Mutating a nanobody against a PqqD family protein

The target was a PqqD family protein from Eubacteriales.

Target sequence: MEYRVNPNAVYVEVCDEYLLVAVGEARGRLPQLRKLSESGAFIWRELEKGLASESIICAVMQEYEVSCDEAQSGFAAFVSTLMKEGYITESE

Starting nanobody, numbered sequentially along the chain: QVQLQESGGGLVQPGGSLTLSCAASGYTFSAYGMGWFRQAPGKENEGVAAIGAVSGSTTYADSVKGRFTISRDNAKDTVYLRMNSLKPEDTAIYYCASDFFGTMRSADYDYWGQGTQVTVSS

Modelled complex:
């Protein structure tokens, strides 16, 4: 299962905050700003690179020193949440 | 809408015990890690304890190891912090937090409660 970030949600780092900014057609449809946790920002940036889900899960395991099951669960929760909010779509 | 609500704070004597609760709603609680954080007056927010979603692995700040216990009850969508042998330096506002992983870094958390005051009087 592969995912794609909304091209009208721009990732910005400001003063140790991680933000998604609604631009273009997303303005008025998404919140103007959506804060991400550091872990959420990490996953978002990996998705922006176009990495496969399995590669992102491996990167989470290394960065946060969590088990495969916890990385899979956390990745799925992130994607599910942001898909419901309109920030992520399924690619295939 | 995700909501986290702490309870169980209060005034206690040194050496006493309290158990904090954090009730969660508006999301699939069992899929998320949870953490407890505290902020004393004039000090930075610090991680106290964290618990993972799947493995249930726990992490504690060195200052609370052996005195505090984090646990969760996924049937009640609630995380707990049992605090024993309380010291005046444990006085702080305690916050529960939820995100995809159970880390000790406040920056890793998306969702935060309003906080509950714990005061340990000398």
């Amino acid at each position: 299962m592969e995912y794609r970030v909304n091209p009208n949600a721009v990732y910005v780092e400001v003063c140790d905050e991680y933000l998604l900014v609604a631009v273009g057609e997303a303005r008025g449809r998404l919140p103007q700003l959506r804060k991400l946790s550091e872990s959420g920002a990490f996953i978002w940036r990996e998705l922006e690179k176009g990495l496969a889900s399995e590669s992102i899960i491996c990167a989470v395991m290394q960065e946060y020193e969590v088990s495969c099951d916890e990385a899979q669960s956390g990745f799925a929760a992130f994607v599910s949440t942001l898909m419901k909010e309109g920030y992520i779509t399924e690619s295939e | 809408q995700v909501q986290l609500q702490e309870s169980g704070g209060g005034l206690v004597q040194p050496g006493g015990s309290l158990t904090l609760s954090c009730a969660a709603s508006g999301y699939t609680f069992s899929a998320y890690g949870m953490g407890w954080f505290r902020q004393a007056p004039g000090k930075e927010n610090e991680g106290v304890a964290a618990i993972g979603a799947v493995s249930g692995s726990t992490t504690y700040a060195d200052s609370v190891k052996g005195r505090f216990t984090i646990s969760r009850d996924n049937a009640k969508d609630t995380v707990y912090l049992r605090m024993n042998s309380l010291k005046p330096e444990d006085t702080a506002i305690y916050y529960c937090a939820s995100d995809f992983f159970g880390t000790m870094r406040s920056a890793d958390y998306d969702y935060w409660g309003q906080g509950t005051q714990v005061t340990v009087s000398s």

Every structure and every effect on binding described here was computed, not measured.

The first candidate combined F100Y and D108Q in the binder's CDR3 loop and was far superior to the starting design by the score. Tyr100 kept the phenylalanine's packing against target Gly74, Ala77 and Phe78 and also reached Gly40. Gln108 gave up hydrogen bonds to target Ser37 and Ser39, but no longer placed a negative charge beside Glu38. Binder Ser55 also lost its hydrogen bonds to target Glu70. Fuller packing or relief of repulsion could have outweighed these losses, though this comparison could not separate them. The candidate became the parent, the design on which further mutations were made.

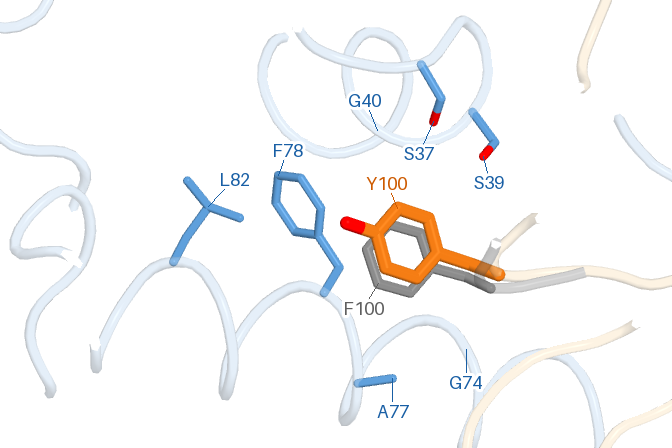
F100Y is shown with the old side chain in gray, the new one in orange and target residues, including Gly40, Gly74, Ala77 and Phe78, in blue. The close-ups each come from a single predicted structure, whose polar contacts are dashed; the text goes by what most predictions agree on, which may be fewer bonds.

Y100V was predicted to impair binding. Valine still met target Gly74, Ala77 and Phe78, but the contact with Gly40 disappeared. Its short, branched side chain probably could not span these two helical segments as tyrosine did, and the parent was kept.

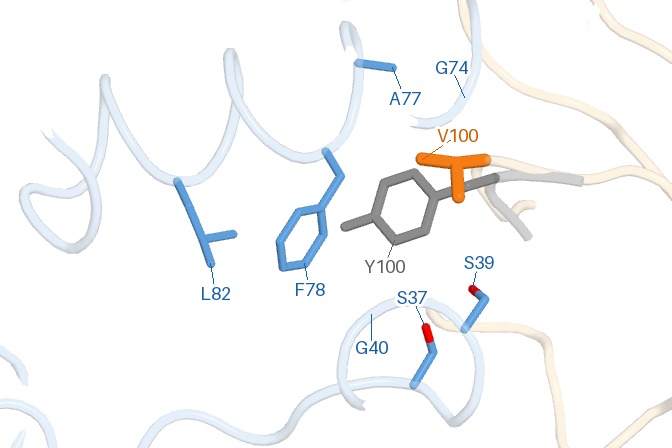
Y100V is shown among target Gly40, Gly74, Ala77 and Phe78.

Pairing Y100D with R105F gave a far inferior candidate by the score, with no reliable placement on the target. In the parent, Tyr100 had lain against an uncharged surface, while Arg105, also in CDR3, had formed salt bridges with target Glu38 and Glu63. Adding a charge at the first site or removing one at the second could each have been costly. Neither mutation was retained.

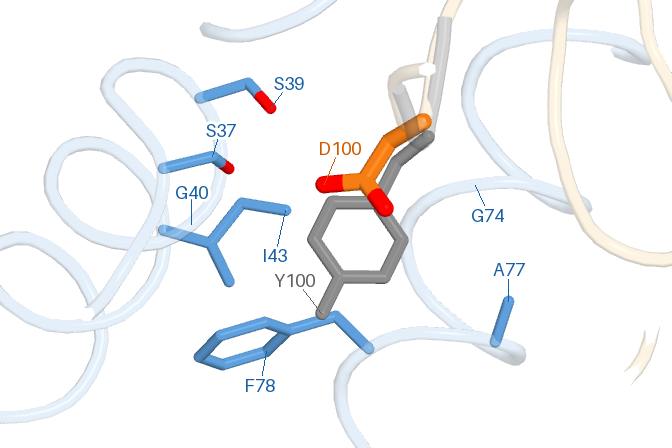
Y100D, overlaid on the parent's pose, is shown near target Gly40, Ile43, Ala77 and Phe78.

With Y100P, predicted binding was severely impaired. The modelled complex was too uncertain to supply new contacts. Proline lacks the tyrosine's reach toward target Gly40 and Phe78, and it also restricts the backbone, so it may have both emptied the site and distorted CDR3. The parent stood.

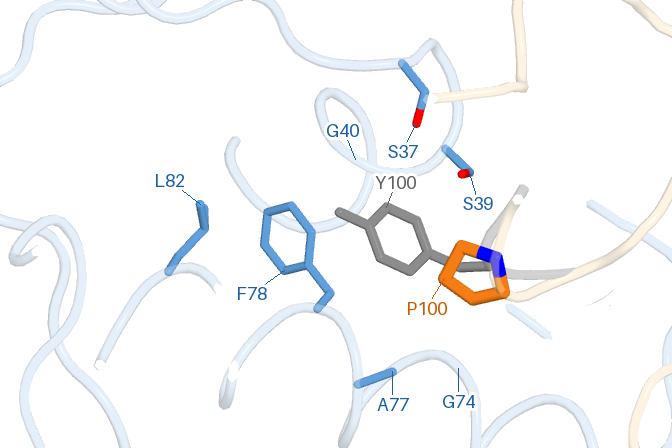
Y100P is shown with target Gly40, Gly74, Ala77 and Phe78.

At the neighboring CDR3 position, F101I was predicted to improve binding greatly. Isoleucine kept the packing on target Ser39, Val60 and Tyr64 while shedding the phenylalanine's contacts with Ile43, Ala71 and Gly74. Elsewhere, binder Tyr32 in CDR1 settled against target Ala77 and binder Ser55 in CDR2 recovered its hydrogen bonds to target Glu70, although binder Gln108 left target Tyr64. A more compact hydrophobic residue may have let the other loops sit better, which illustrates why a mutation should be judged across the whole interface. This candidate became the parent.

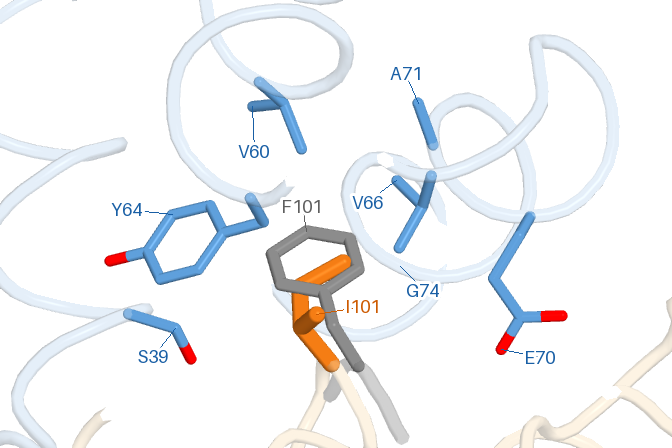
F101I is shown beside target Ser39, Val60, Tyr64 and Ala71.

The next candidate carried Y100D alone and was far inferior by the score. No dependable binding arrangement emerged, so aspartate was damaging in the prediction even with binder Arg105 intact. Burying a carboxylate against target Gly40, Gly74, Ala77 and Phe78 would probably strip it of water with little compensation. The mutation was discarded.

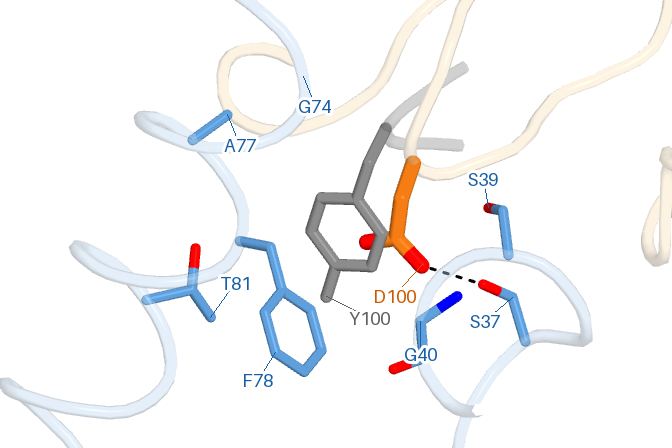
Y100D is shown near target Gly40, Gly74, Ala77 and Phe78.

Y109R, further along CDR3, impaired predicted binding and was dropped. Both tyrosine and arginine only grazed target Ser37, so direct contacts did not explain the result. Binder Tyr32 lost its packing on target Ala77, and binder Gln108 lost a hydrogen bond to the backbone of target Asp16, suggesting an indirect effect on how the loops sat.

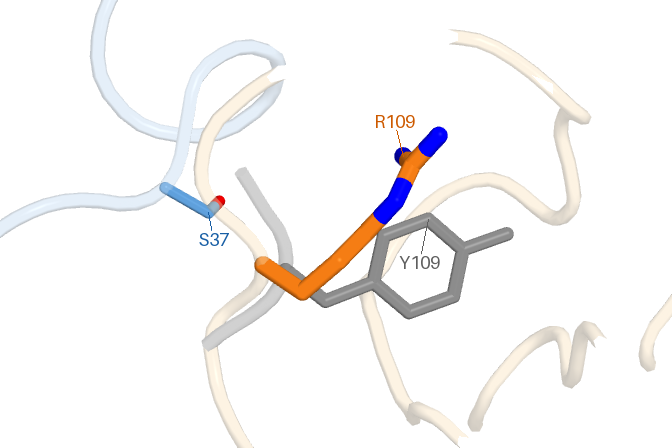
Y109R is shown alongside target Ser37.

D99Q and I101M together were far inferior to the parent by the score, and the nanobody could not be positioned with confidence. Binder Asp99 had hydrogen-bonded to target Ser37 and Ser39, while binder Ile101 had rested on target Ser39, Val60 and Tyr64. Both replacements were longer and more flexible and might have upset that fit, but their effects could not be separated. Both were set aside.

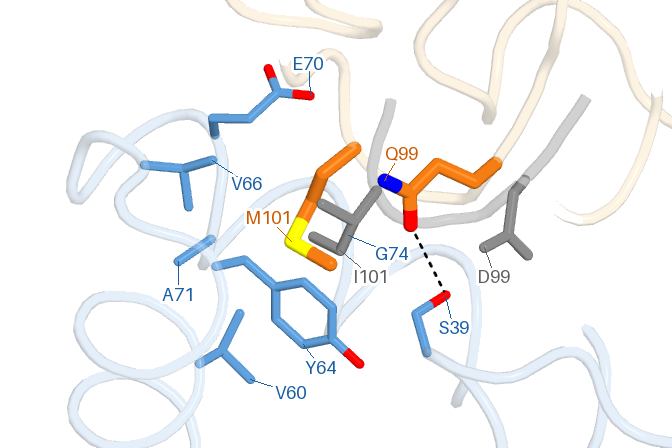
I101M and D99Q are shown with target Ser39, Val60 and Tyr64.

A candidate bearing S55K in CDR2 and R105Y in CDR3 was inferior by the score. Lys55 lost the serine's hydrogen bonds to target Glu70 and merely brushed Asp69. Tyr105 made no lasting contact, whereas arginine had formed a salt bridge with target Glu63 and leaned on Tyr64. Either loss might have outweighed a hydrogen bond gained between binder Asp110 and the backbone of target Ser37. Placing lysine near acidic residues had not been enough to create a salt bridge, and the parent remained.

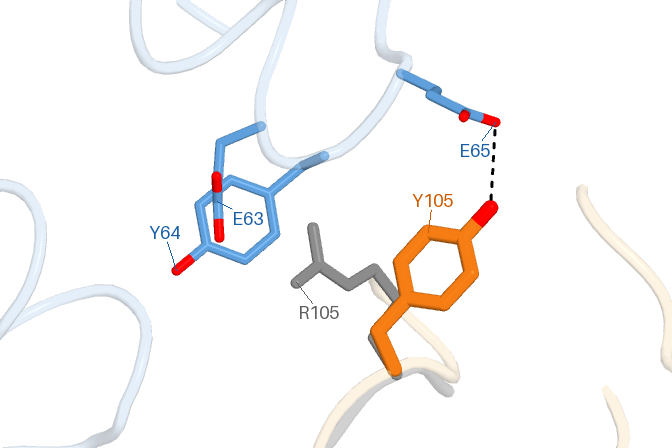
R105Y is shown near target Glu63, Tyr64 and Glu65.

D110E, near the end of CDR3, was predicted to improve binding. Glutamate preserved the salt bridge with target Arg34 and added a hydrogen bond to the backbone of Ser37. Its extra methylene group probably let the same negative charge reach both partners comfortably. The mutation joined F100Y, F101I and D108Q in the new parent.

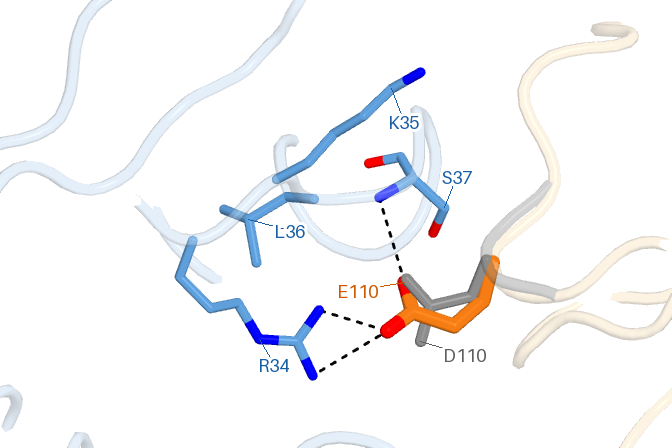
D110E is shown with target Arg34, Lys35, Leu36 and Ser37.

Y100F restored the starting residue and was far inferior by the score. The ring still lay against target Gly74, Ala77 and Phe78, but it touched Thr81 in place of Gly40. Binder Tyr32 lost its packing against target Ala77, and CDR2 lost some of its contacts with target Glu70. Because only a hydroxyl group had been removed, this candidate isolated that group's value in this parent. No hydrogen bond to the target was seen for it, so it may have acted by filling space and positioning the ring. Tyrosine stayed.

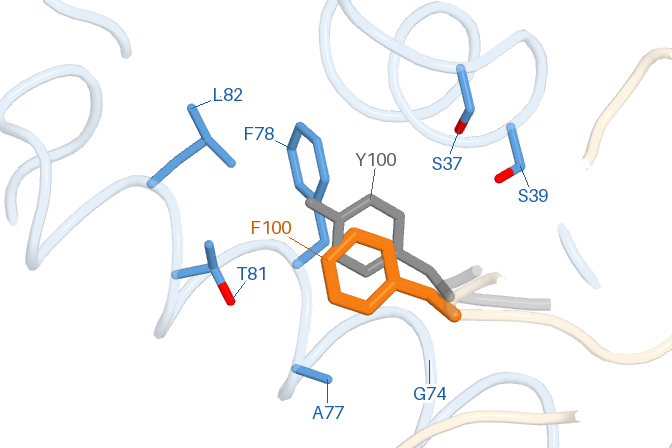
Y100F is shown among target Gly74, Ala77, Phe78 and Thr81.

Reversing a charge with E110R strongly impaired predicted binding. Arginine lay against target Lys35 and Ser37, but both the salt bridge to Arg34 and the hydrogen bond to the Ser37 backbone vanished. Binder Tyr32, Ala53 and Val54 lost contacts too. A positive side chain was presumably a poor match for this basic target strand, and glutamate was retained.

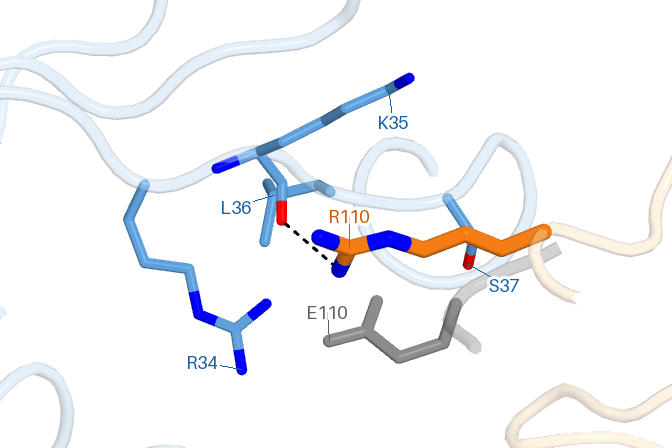
E110R is shown beside target Arg34, Lys35 and Ser37.

By the score, the I101T candidate was far inferior to the parent. Threonine only skimmed target Ser39, Val60 and Tyr64, where isoleucine had packed, and binder Arg105 lost its salt bridge to target Glu38. Threonine branches like isoleucine but is smaller and more polar, so the site appeared to need more nonpolar bulk than it offered. The parent was unchanged.

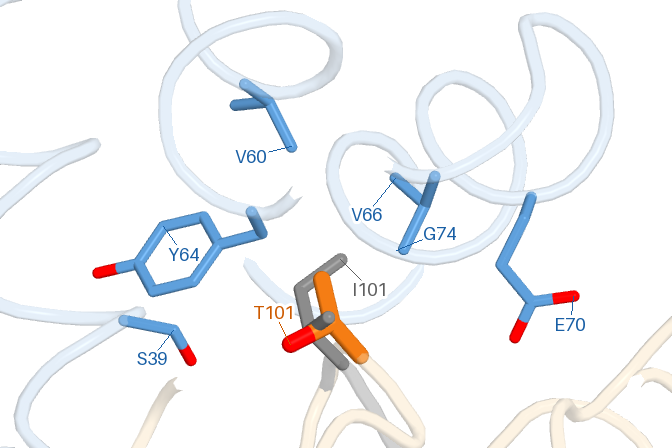
I101T is shown near target Ser39, Val60 and Tyr64.

Y100K combined with Y109L was predicted to impair binding severely, and no trustworthy model of the complex resulted. Binder Tyr100 had nestled against target Gly40, Gly74, Ala77 and Phe78, whereas binder Tyr109 had hardly reached target Ser37. A charged lysine on that uncharged surface was the likelier cause, but Y109R had shown that position 109 could matter despite little contact. Neither mutation was carried forward.

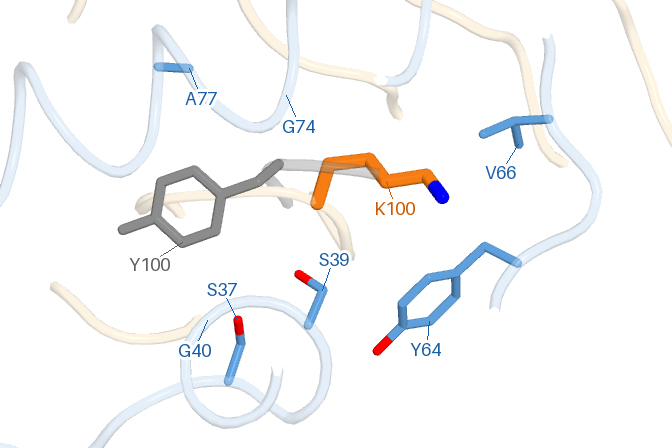
Y100K, overlaid on the parent's pose, is shown near target Gly40, Tyr64, Gly74 and Ala77.

Q108I left predicted binding essentially unchanged. Isoleucine could not keep the glutamine's hydrogen bond to the backbone of target Asp16, but it still packed against Tyr18 and added Ser37. The main-chain hydrogen bond with target Glu38 survived, although binder Arg105 lost its salt bridge to that residue. The retained backbone bond and the extra packing may explain why two quite different neutral residues served about equally. With no clear gain, Gln108 was kept.

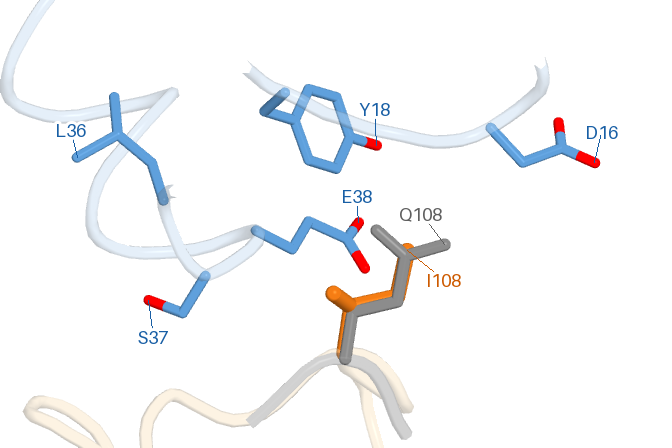
Q108I is shown with target Asp16, Tyr18, Ser37 and Glu38.

In CDR2, S55N was roughly level with the parent by the score. Asparagine exchanged the serine's hydrogen bonds and packing at target Glu70 for a hydrogen bond to target Ser67. Binder Ala31 gained a backbone hydrogen bond to target Ser73, while binder Val54 left that residue and binder Glu110 lost its bond to the target Ser37 backbone. Gains and losses seemed to cancel, and serine remained.

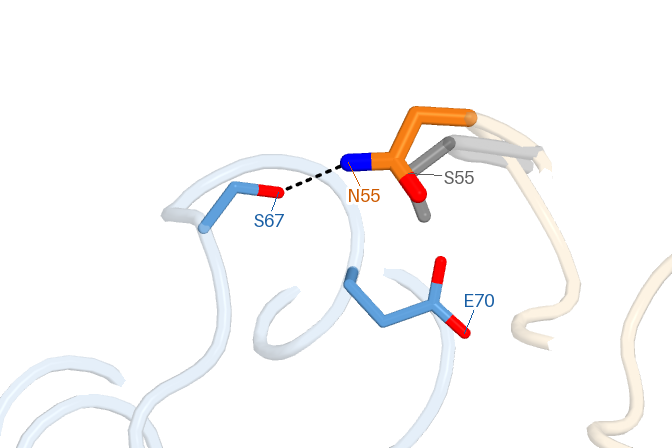
S55N is shown beside target Ser67 and Glu70.

I101R produced a far inferior candidate by the score, and its position on the target could not be settled. Isoleucine had fitted against target Ser39, Val60 and Tyr64. Arginine was probably too long for that largely nonpolar site, and its charge would have been costly to bury. The mutation was dropped.

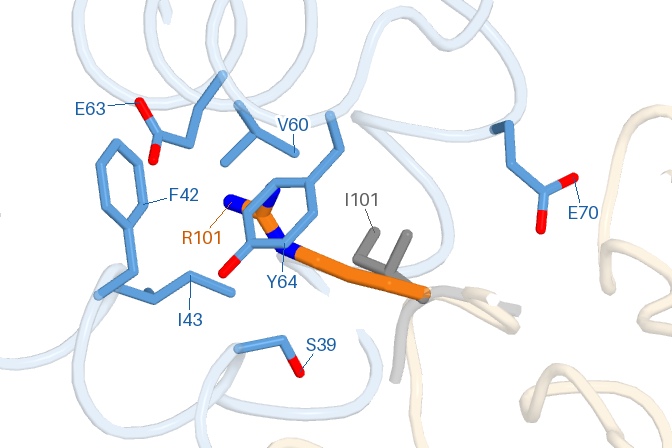
I101R, overlaid on the parent's pose, is shown among target Ser39, Phe42, Ile43, Val60 and Tyr64.

The CDR2 mutation V54Y was predicted to impair binding. Tyrosine still rested on target Asp69 and Glu70, but the contact with Ser73 and the backbone hydrogen bond to Glu70 were gone. The adjacent binder Ser55 also stopped packing against target Glu70. The bulky ring may have nudged the loop away from this target helix, and valine was kept.

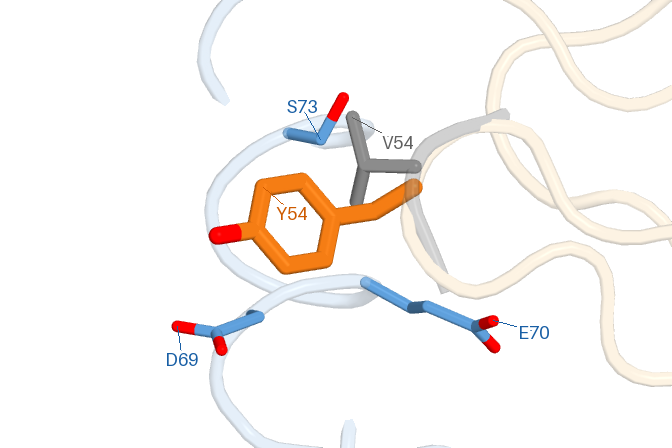
V54Y is shown alongside target Asp69, Glu70 and Ser73.

Y100L was far inferior to the parent by the score and was not retained. Leucine touched target Ala77 and Phe78 but missed Gly40 and Gly74, and binder Tyr32 lost both its packing on target Ala77 and its hydrogen bond to Thr81. As with valine and phenylalanine, hydrophobicity apparently could not substitute for the shape and reach of tyrosine.

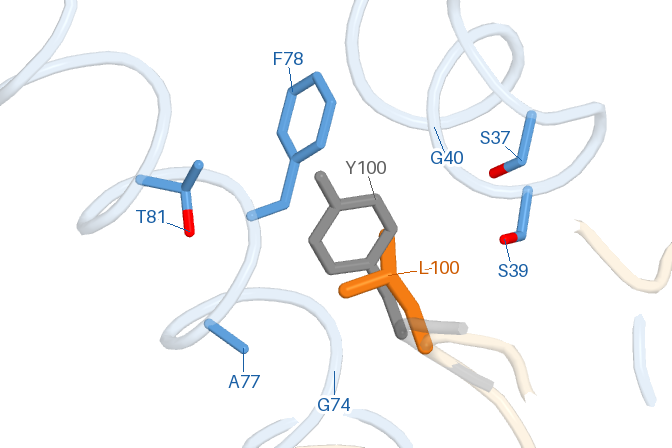
Y100L is shown among target Gly40, Gly74, Ala77, Phe78 and Thr81.

The best design overall carried F100Y, F101I, D108Q and D110E. It was far superior to the starting nanobody by the score, and its interface was predicted with confidence.

Final nanobody: QVQLQESGGGLVQPGGSLTLSCAASGYTFSAYGMGWFRQAPGKENEGVAAIGAVSGSTTYADSVKGRFTISRDNAKDTVYLRMNSLKPEDTAIYYCASDYIGTMRSAQYEYWGQGTQVTVSS

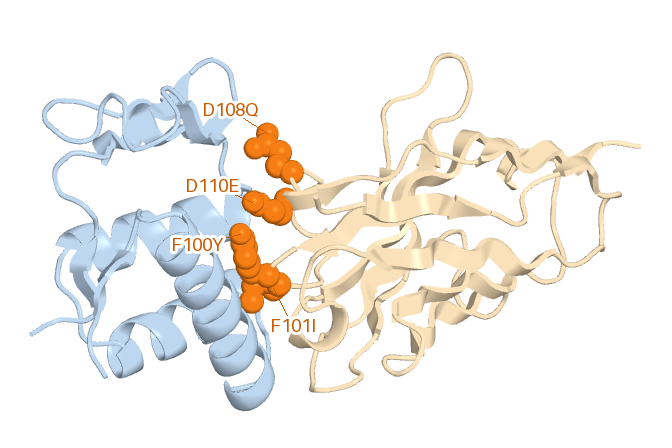
The whole final complex is shown with the target in pale blue, the binder in pale orange and the side chains that differ from the start as orange spheres.

The predictions favored a binder anchored by CDR3. Position 100 called for tyrosine, spanning target Gly40, Gly74, Ala77 and Phe78, and every alternative tried there was inferior by the score, even phenylalanine. Position 101 favored a compact hydrophobic side chain against target Ser39, Val60 and Tyr64, with isoleucine well ahead of phenylalanine, threonine and arginine. Position 110 favored an acid long enough to engage both target Arg34 and the Ser37 backbone, while position 108 accepted either glutamine or isoleucine.

Around that core, binder Asp99 hydrogen-bonded to target Ser37 and Ser39, and binder Arg105 paired with target Glu38 and Glu63. Both looked worth keeping, although neither was mutated alone. Binder Tyr32 met target Ala77 and Thr81, and the CDR2 backbone held target Glu70, with valine preferred to tyrosine at 54 and either serine or asparagine tolerated at 55. The predictions argued for avoiding charges at 100 and 101, proline or aliphatic residues at 100, arginine at 109 and 110, and a bulky ring at 54.